Interviewer: The target is a DUF5329 domain-containing protein from Pontibacter, possibly just one domain of it, with this sequence: MFKKLILGLALATAFSVYAPTTLAQSGPQATASTTALSEDQKINKLIAYIRNLEGATFIRNGSEHSPAEAADHLQAKYKKHAKRVTTAEIFIEQLASKSSMSGEVYKIKMPNGSVTEAGKVLRAELQRLSQASAGN

The starting design is a 71-residue minibinder: SLSLYQQITAIMGGNKAFDELIDKIDIATSDEEYDALEKEFYEIIAKYSKEKQKRIIALMKKMLAPYAEFQ

Where do they meet?

Designer: The binder's second helix lies against the target's Arg60 and Asn61, the helix carrying His73 to Lys80, and the loop from Ser99 to Met101. Its third and fourth helices hold the target's largely hydrophobic N-terminal segment, around Phe2. Nothing is measured in a lab: the structures and all outcomes are computed predictions. Each trial builds on the best design so far, the incumbent, and is compared with it.

Interviewer: What happens with the binder's Asp23 to Phe?

Designer: Asp23 forms a salt bridge with the target's Arg60 and a hydrogen bond to Asn61. The mutant is predicted to bind far more weakly. No reliable pose emerges, but a phenyl ring can make neither interaction, which probably explains the loss.

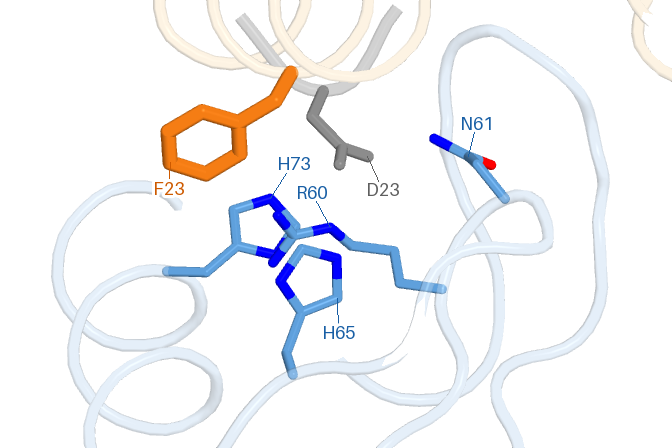
Asp23 to Phe near Arg60, Asn61, His65 and His73, with the old side chain gray, the new one orange and target residues blue. In every panel, a dashed line is a polar contact in that particular model; a bond that most other predictions lack is treated as absent in the text.

Interviewer: And Asp23 to Pro?

Designer: The same links to Arg60 and Asn61 are at stake. This is predicted to be severely damaging, again leaving the pose uncertain. Proline may distort the helix, but the missing carboxylate is the likely cause common to both replacements.

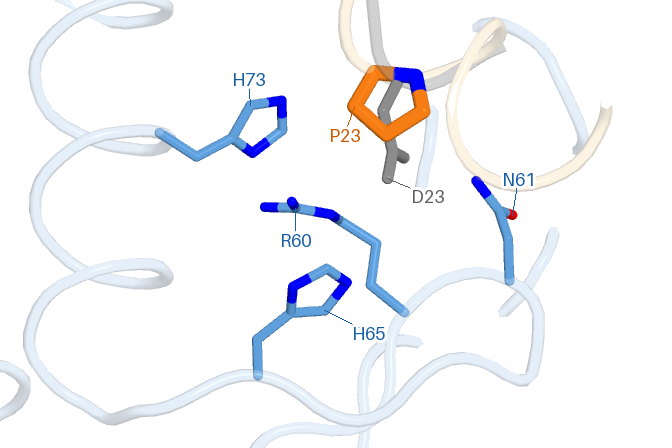
Asp23 to Pro, with the target's Arg60, Asn61, His65 and His73.

Interviewer: What about Lys61 to Ile, in the binder's fourth helix?

Designer: Lys61 rests against the target's Met1 and Leu5. The modelled interaction gets stronger, making this the incumbent. Ile61 keeps both partners, while the binder's Tyr67 gains a hydrogen bond to the target's Lys80 and contact with Ser100 and Met101. A nonpolar side chain plausibly suits those greasy neighbors better and helps seat the helix.

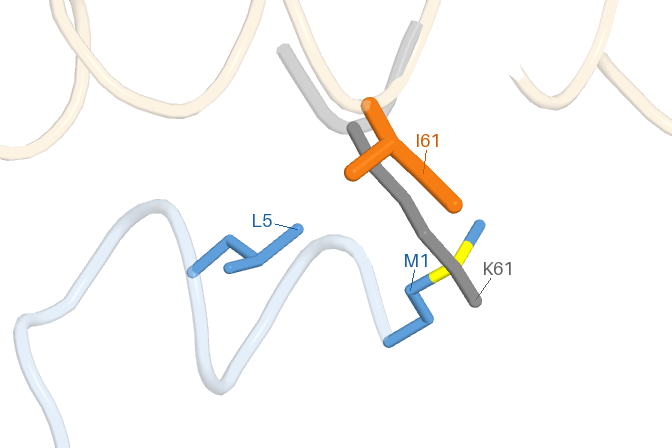
Lys61 to Ile, beside the target's Met1 and Leu5.

Interviewer: How do Asp19 to Gln and Ala28 to Trp fare together?

Designer: Asp19 touches the target's Asn61, and Ala28, in a loop, hydrogen-bonds through its backbone to Lys80. The result is expected to be a much weaker binder, and no pose can be trusted. Tryptophan might crowd the loop against the target, but either mutation could be responsible.

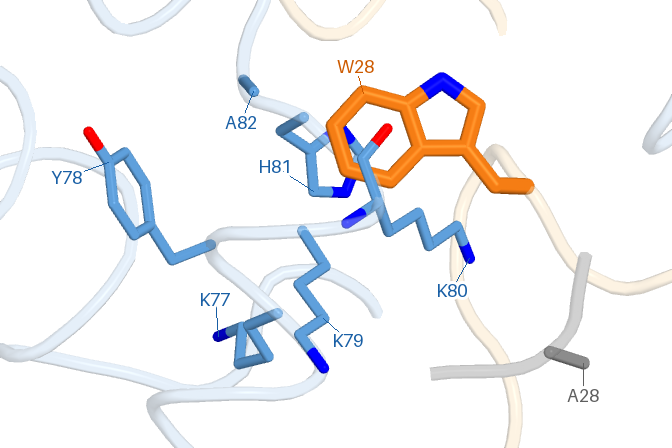
Ala28 to Trp, laid onto the earlier design's pose, with the target's Lys77 through Ala82.

Interviewer: What does Met60 to Lys do?

Designer: The binder's Met60 contacts the target's Phe2 and Met101. The mutation is predicted to be damaging. Lys60 retains only Phe2, and the binder's Asp26 loosens its hold on Ser99 and Ser100. A charge is probably unwelcome between hydrophobic residues.

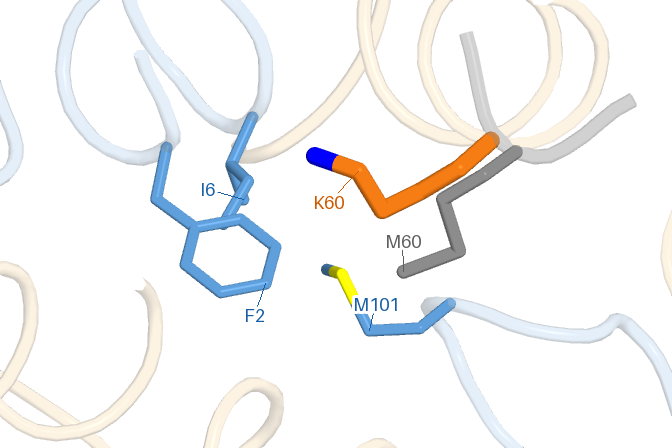
Met60 to Lys, with the target's Phe2, Ile6 and Met101.

Interviewer: And Asp26 to Glu, in the second helix?

Designer: Asp26 hydrogen-bonds to the target's Ser99 and the backbone of Ser100 and Met101, while its own backbone bonds to Lys80. The mutant is predicted to bind more tightly and becomes the incumbent. Glu26 gives up the bonds to the loop's backbone, keeps those to Ser99 and Lys80, and adds a salt bridge with Lys77. The extra methylene seems to let it serve helix and loop at once.

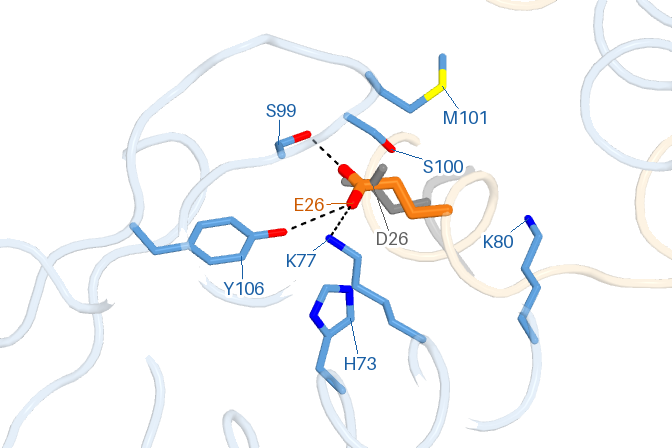
Asp26 to Glu, among target residues including Lys77, Lys80, Ser99 and Met101.

Interviewer: What comes of Leu4 to Pro with Lys47 to Gly?

Designer: These sit in the binder's first and third helices, and neither has a lasting contact with the target. The pair is predicted to be advantageous, so both join Ile61 and Glu26 in the incumbent. The new residues also stay off the target, though the binder's Gln6 gains a hydrogen bond to Glu104. The contacts don't really explain the gain, and neither mutation can be credited alone.

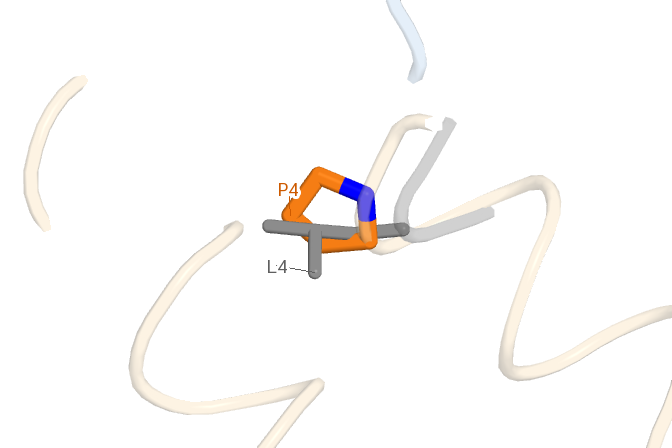
Leu4 to Pro, with no target residue close enough to draw.

Interviewer: Suppose Ile61 to Val?

Designer: Ile61 lies against the target's Met1 and Leu5. Valine is predicted to be tolerated, with essentially no change, so isoleucine stays. Val61 reaches only Met1, suggesting that nonpolar character matters more here than exact size.

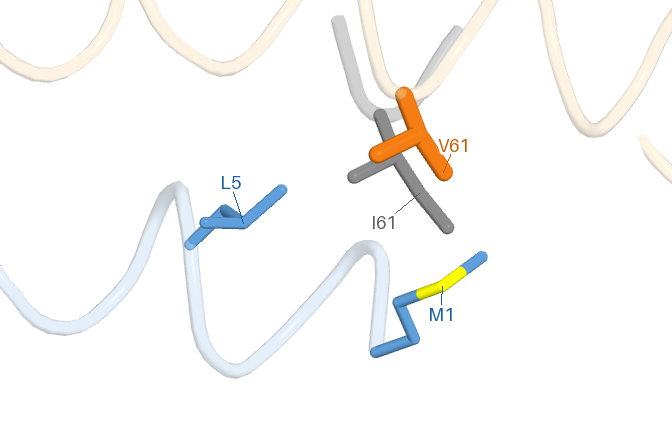
Ile61 to Val, beside the target's Met1 and Leu5.

Interviewer: What about Glu26 to Ile?

Designer: In the incumbent, Glu26 pairs with the target's Lys77, hydrogen-bonds to Ser99 and Tyr106, and leans on Met101. The modelled interaction gets much weaker. Ile26 touches Lys77 and Met101 and keeps the backbone bond to Lys80, but the side chain's polar bonds vanish, as does the binder's Asp23 bond to Asn61. Packing apparently cannot replace the carboxylate.

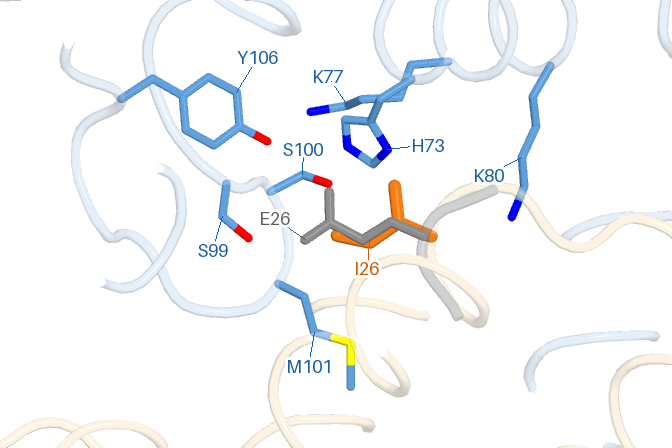
Glu26 to Ile, among target residues including Lys77, Ser99, Met101 and Tyr106.

Interviewer: And next door, Ile27 to Gln?

Designer: Ile27 nestles against the target's Ala76 and Lys77. The mutant is expected to be a far weaker binder. Gln27 leaves both and touches His73 instead. A polar amide is probably a poor cover for the alanine's methyl and the lysine's hydrocarbon stem.

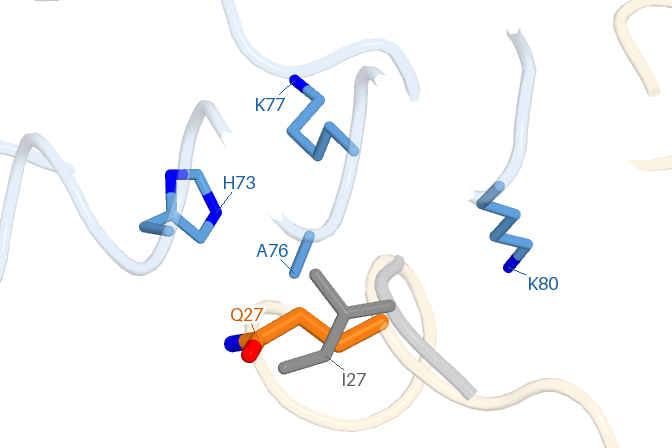
Ile27 to Gln, with the target's His73, Ala76, Lys77 and Lys80.

Interviewer: What happens with Gln71 to Glu, at the binder's C-terminus?

Designer: Gln71 hydrogen-bonds to the target's Lys80. This variant is predicted to bind more weakly. Glu71 makes a salt bridge with Lys80 and a backbone bond to Thr13, but the binder's Glu38 loses its bond to Phe2's backbone, and Ile61 loses Leu5. The new pairing may come at the expense of the grip on the target's N-terminal segment.

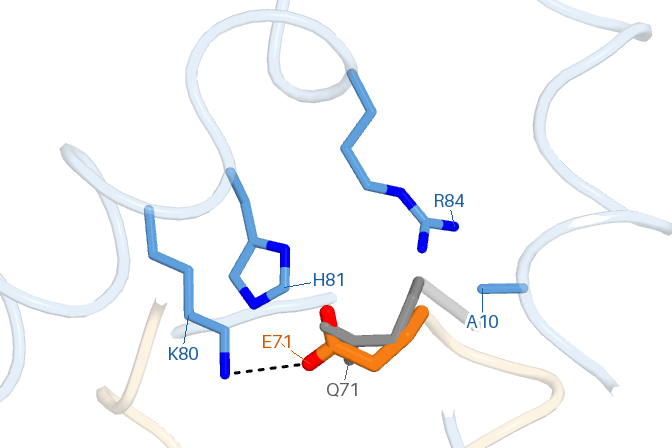
Gln71 to Glu, with the target's Ala10, Lys80, His81 and Arg84.

Interviewer: How about Glu26 to Asp with Phe70 to Trp?

Designer: Glu26 links the target's Lys77, Ser99 and Tyr106. Phe70, in the fourth helix, sits among His81, Arg84, Leu95 and Ser100, with a backbone bond to Arg84. The combination is predicted to be damaging. Asp26 keeps the salt bridge but trades Ser99 and Tyr106 for Ser100, while Trp70 leaves Ser100 and bonds to Gln94. This trial alone cannot separate their effects.

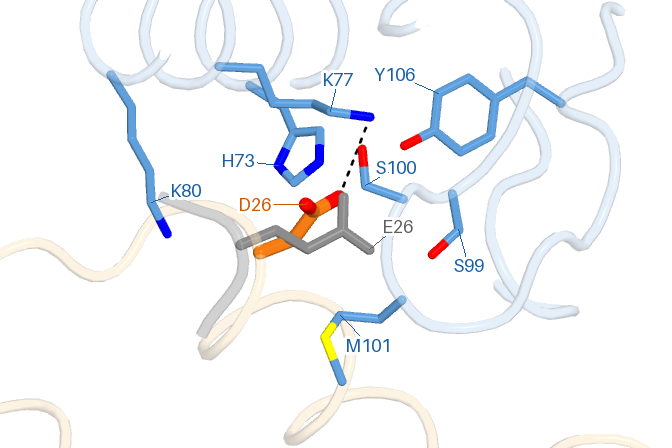
Glu26 to Asp, among target residues including Lys77, Ser99, Ser100 and Tyr106.

Interviewer: And Glu26 to Asp by itself?

Designer: Starting from those same Glu26 contacts, the modelled interaction gets weaker. Asp26 pairs with the target's Lys77 and bonds to Ser100's backbone, but misses Ser99, Met101 and Tyr106. Reach therefore seems to matter as well as charge. This mutation could account for the previous loss, leaving tryptophan's effect unresolved.

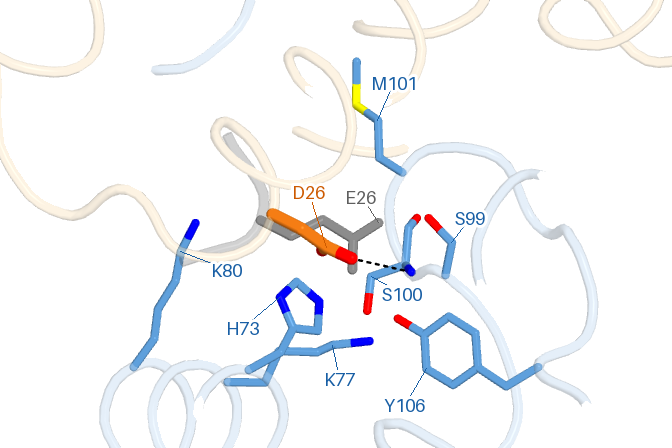
Glu26 to Asp alone, among target residues including Lys77, Ser100, Met101 and Tyr106.

Interviewer: What about Glu26 to Ser with Leu37 to Val?

Designer: Glu26 has its polar network, whereas Leu37, in the third helix, only grazes the target's Phe2. This design is predicted to bind much more weakly. Ser26 bonds to His73 and keeps the backbone link to Lys80, but loses Lys77 and the loop, and Val37 makes no persistent contact. Given the other substitutions at 26, serine is the likelier cause, though it isn't isolated.

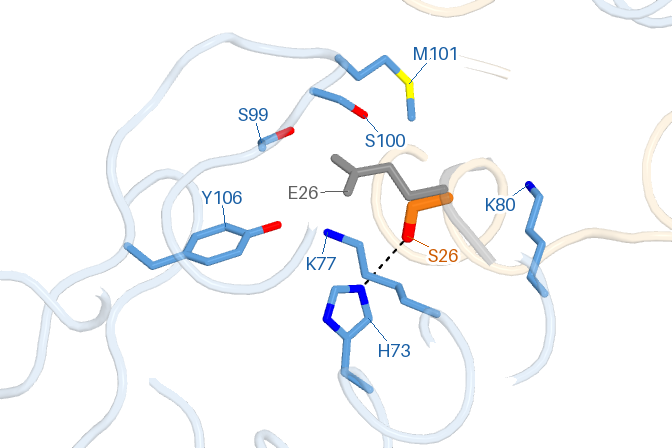
Glu26 to Ser, among target residues including His73, Lys77, Lys80 and Ser99.

Interviewer: And Ile27 to Ser with Met63 to Ile?

Designer: Ile27 covers the target's Ala76 and Lys77, and Met63, in the fourth helix, touches Met101. A much weaker binder is expected. Ser27 merely brushes His73, Ala76 and Lys80. Ile63 keeps Met101, but the binder's Leu64 loses it. Losing hydrophobic bulk at 27 would fit the glutamine result, although both mutations may contribute.

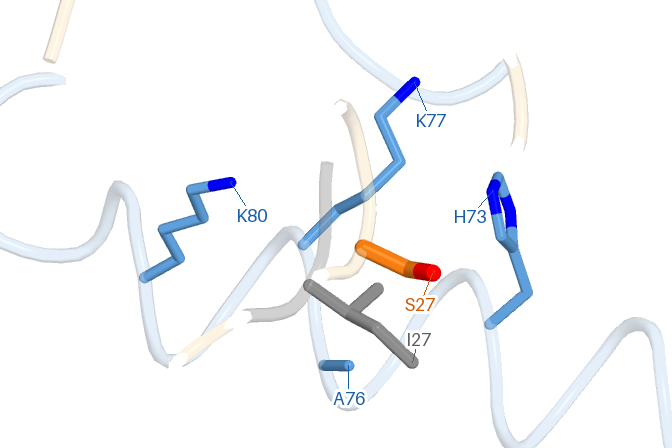
Ile27 to Ser, with the target's His73, Ala76, Lys77 and Lys80.

Interviewer: What do Glu38 to Lys and Gln71 to Phe do?

Designer: Glu38, in the third helix, lies against the target's Phe2 and hydrogen-bonds to its backbone, while Gln71 bonds to Lys80. The pair is predicted to be highly damaging. The pose shifts, and neither new residue holds the target. The binder's Tyr34, Asp35 and Phe41 also lose Ile6, Lys3 and Phe2, respectively. Lysine cannot accept a backbone hydrogen bond and may repel Lys3, but the phenylalanine could share the blame.

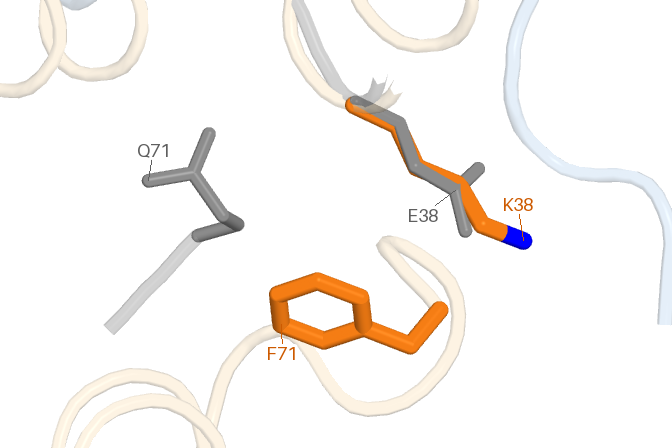
Glu38 to Lys and Gln71 to Phe, with the old binder laid onto the new pose and no target residue close enough to draw.

Interviewer: What about Phe70 to Tyr?

Designer: Phe70 occupies the patch formed by the target's His81, Arg84, Leu95 and Ser100. With tyrosine, the modelled interaction gets weaker. Tyr70 contacts Phe15 instead, and the binder's Tyr67 moves from Lys80 and Ser100 to Leu9 and Ala12. The added hydroxyl may fit the original patch poorly, rearranging this end of the interface.

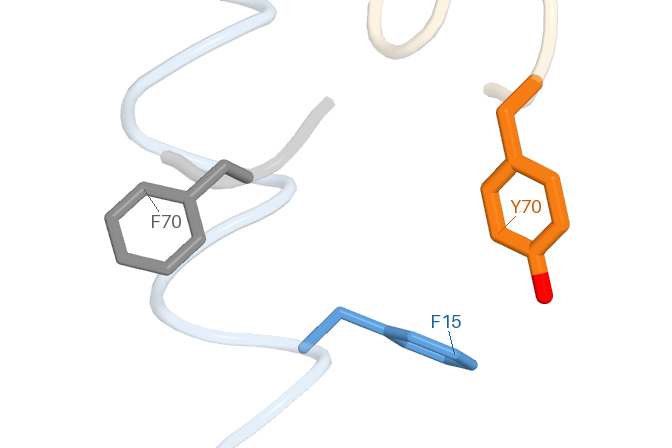
Phe70 to Tyr, with the old binder laid onto the new pose and the target's Phe15 drawn.

Interviewer: And Glu69 to Tyr with Gln71 to Tyr?

Designer: Glu69, in the fourth helix, has no regular partner on the target, and Gln71 bonds to Lys80. The double mutant is predicted to bind far more weakly. Tyr69 stays clear of the target and Tyr71 only skims Leu7. The binder's Glu38, Tyr67 and Phe70 lose their hydrogen bonds to Phe2, Lys80 and Arg84. The added rings may unseat the tail, but their separate effects are unknown.

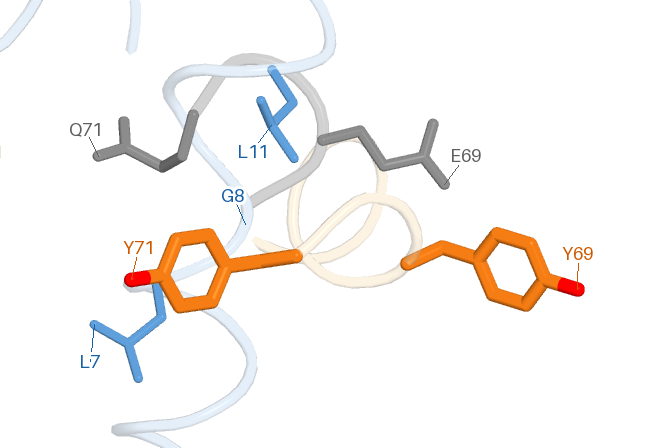
Gln71 to Tyr and Glu69 to Tyr, with the old binder laid onto the new pose and the target's Leu7, Gly8 and Leu11 drawn.

Interviewer: Which design comes out best overall?

Designer: The one carrying Leu4 to Pro, Asp26 to Glu, Lys47 to Gly and Lys61 to Ile. It is predicted to bind much more tightly than the start, with a confidently modelled interface. Its sequence is: SLSPYQQITAIMGGNKAFDELIDKIEIATSDEEYDALEKEFYEIIAGYSKEKQKRIIALMIKMLAPYAEFQ

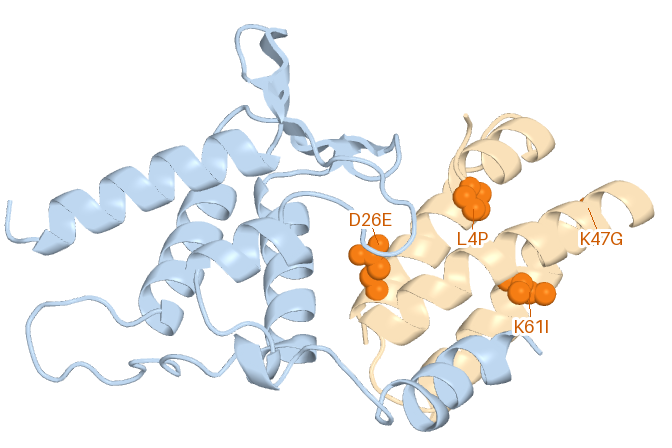
The whole final complex, with the target pale blue, the binder pale orange and side chains that differ from the start as orange spheres.

Interviewer: So what does this target want from a binder?

Designer: The predictions favor acidic side chains on the binder's second helix: aspartate at 23 for the target's Arg60 and Asn61, and glutamate at 26, long enough to join Lys77, Ser99 and Tyr106. Beside them, hydrophobic Ile27 covers Ala76 and Lys77.

For the target's N-terminal segment, they favor nonpolar residues: methionine at 60, and isoleucine or valine at 61. The binder's Phe41, Leu64 and Glu38 also hold Phe2, though none is varied alone. At the tail, Phe70 suits the patch around the target's His81 and Leu95, and neutral Gln71 joins Tyr67 in bonding to Lys80. Pro4 and Gly47 are supported only as a pair.

The predictions argue against removing either acid, shortening Glu26, making 27 polar, placing lysine at 60 or 61, adding a hydroxyl at 70 or charging 71. Even a new salt bridge can accompany weaker predicted binding when contacts elsewhere give way.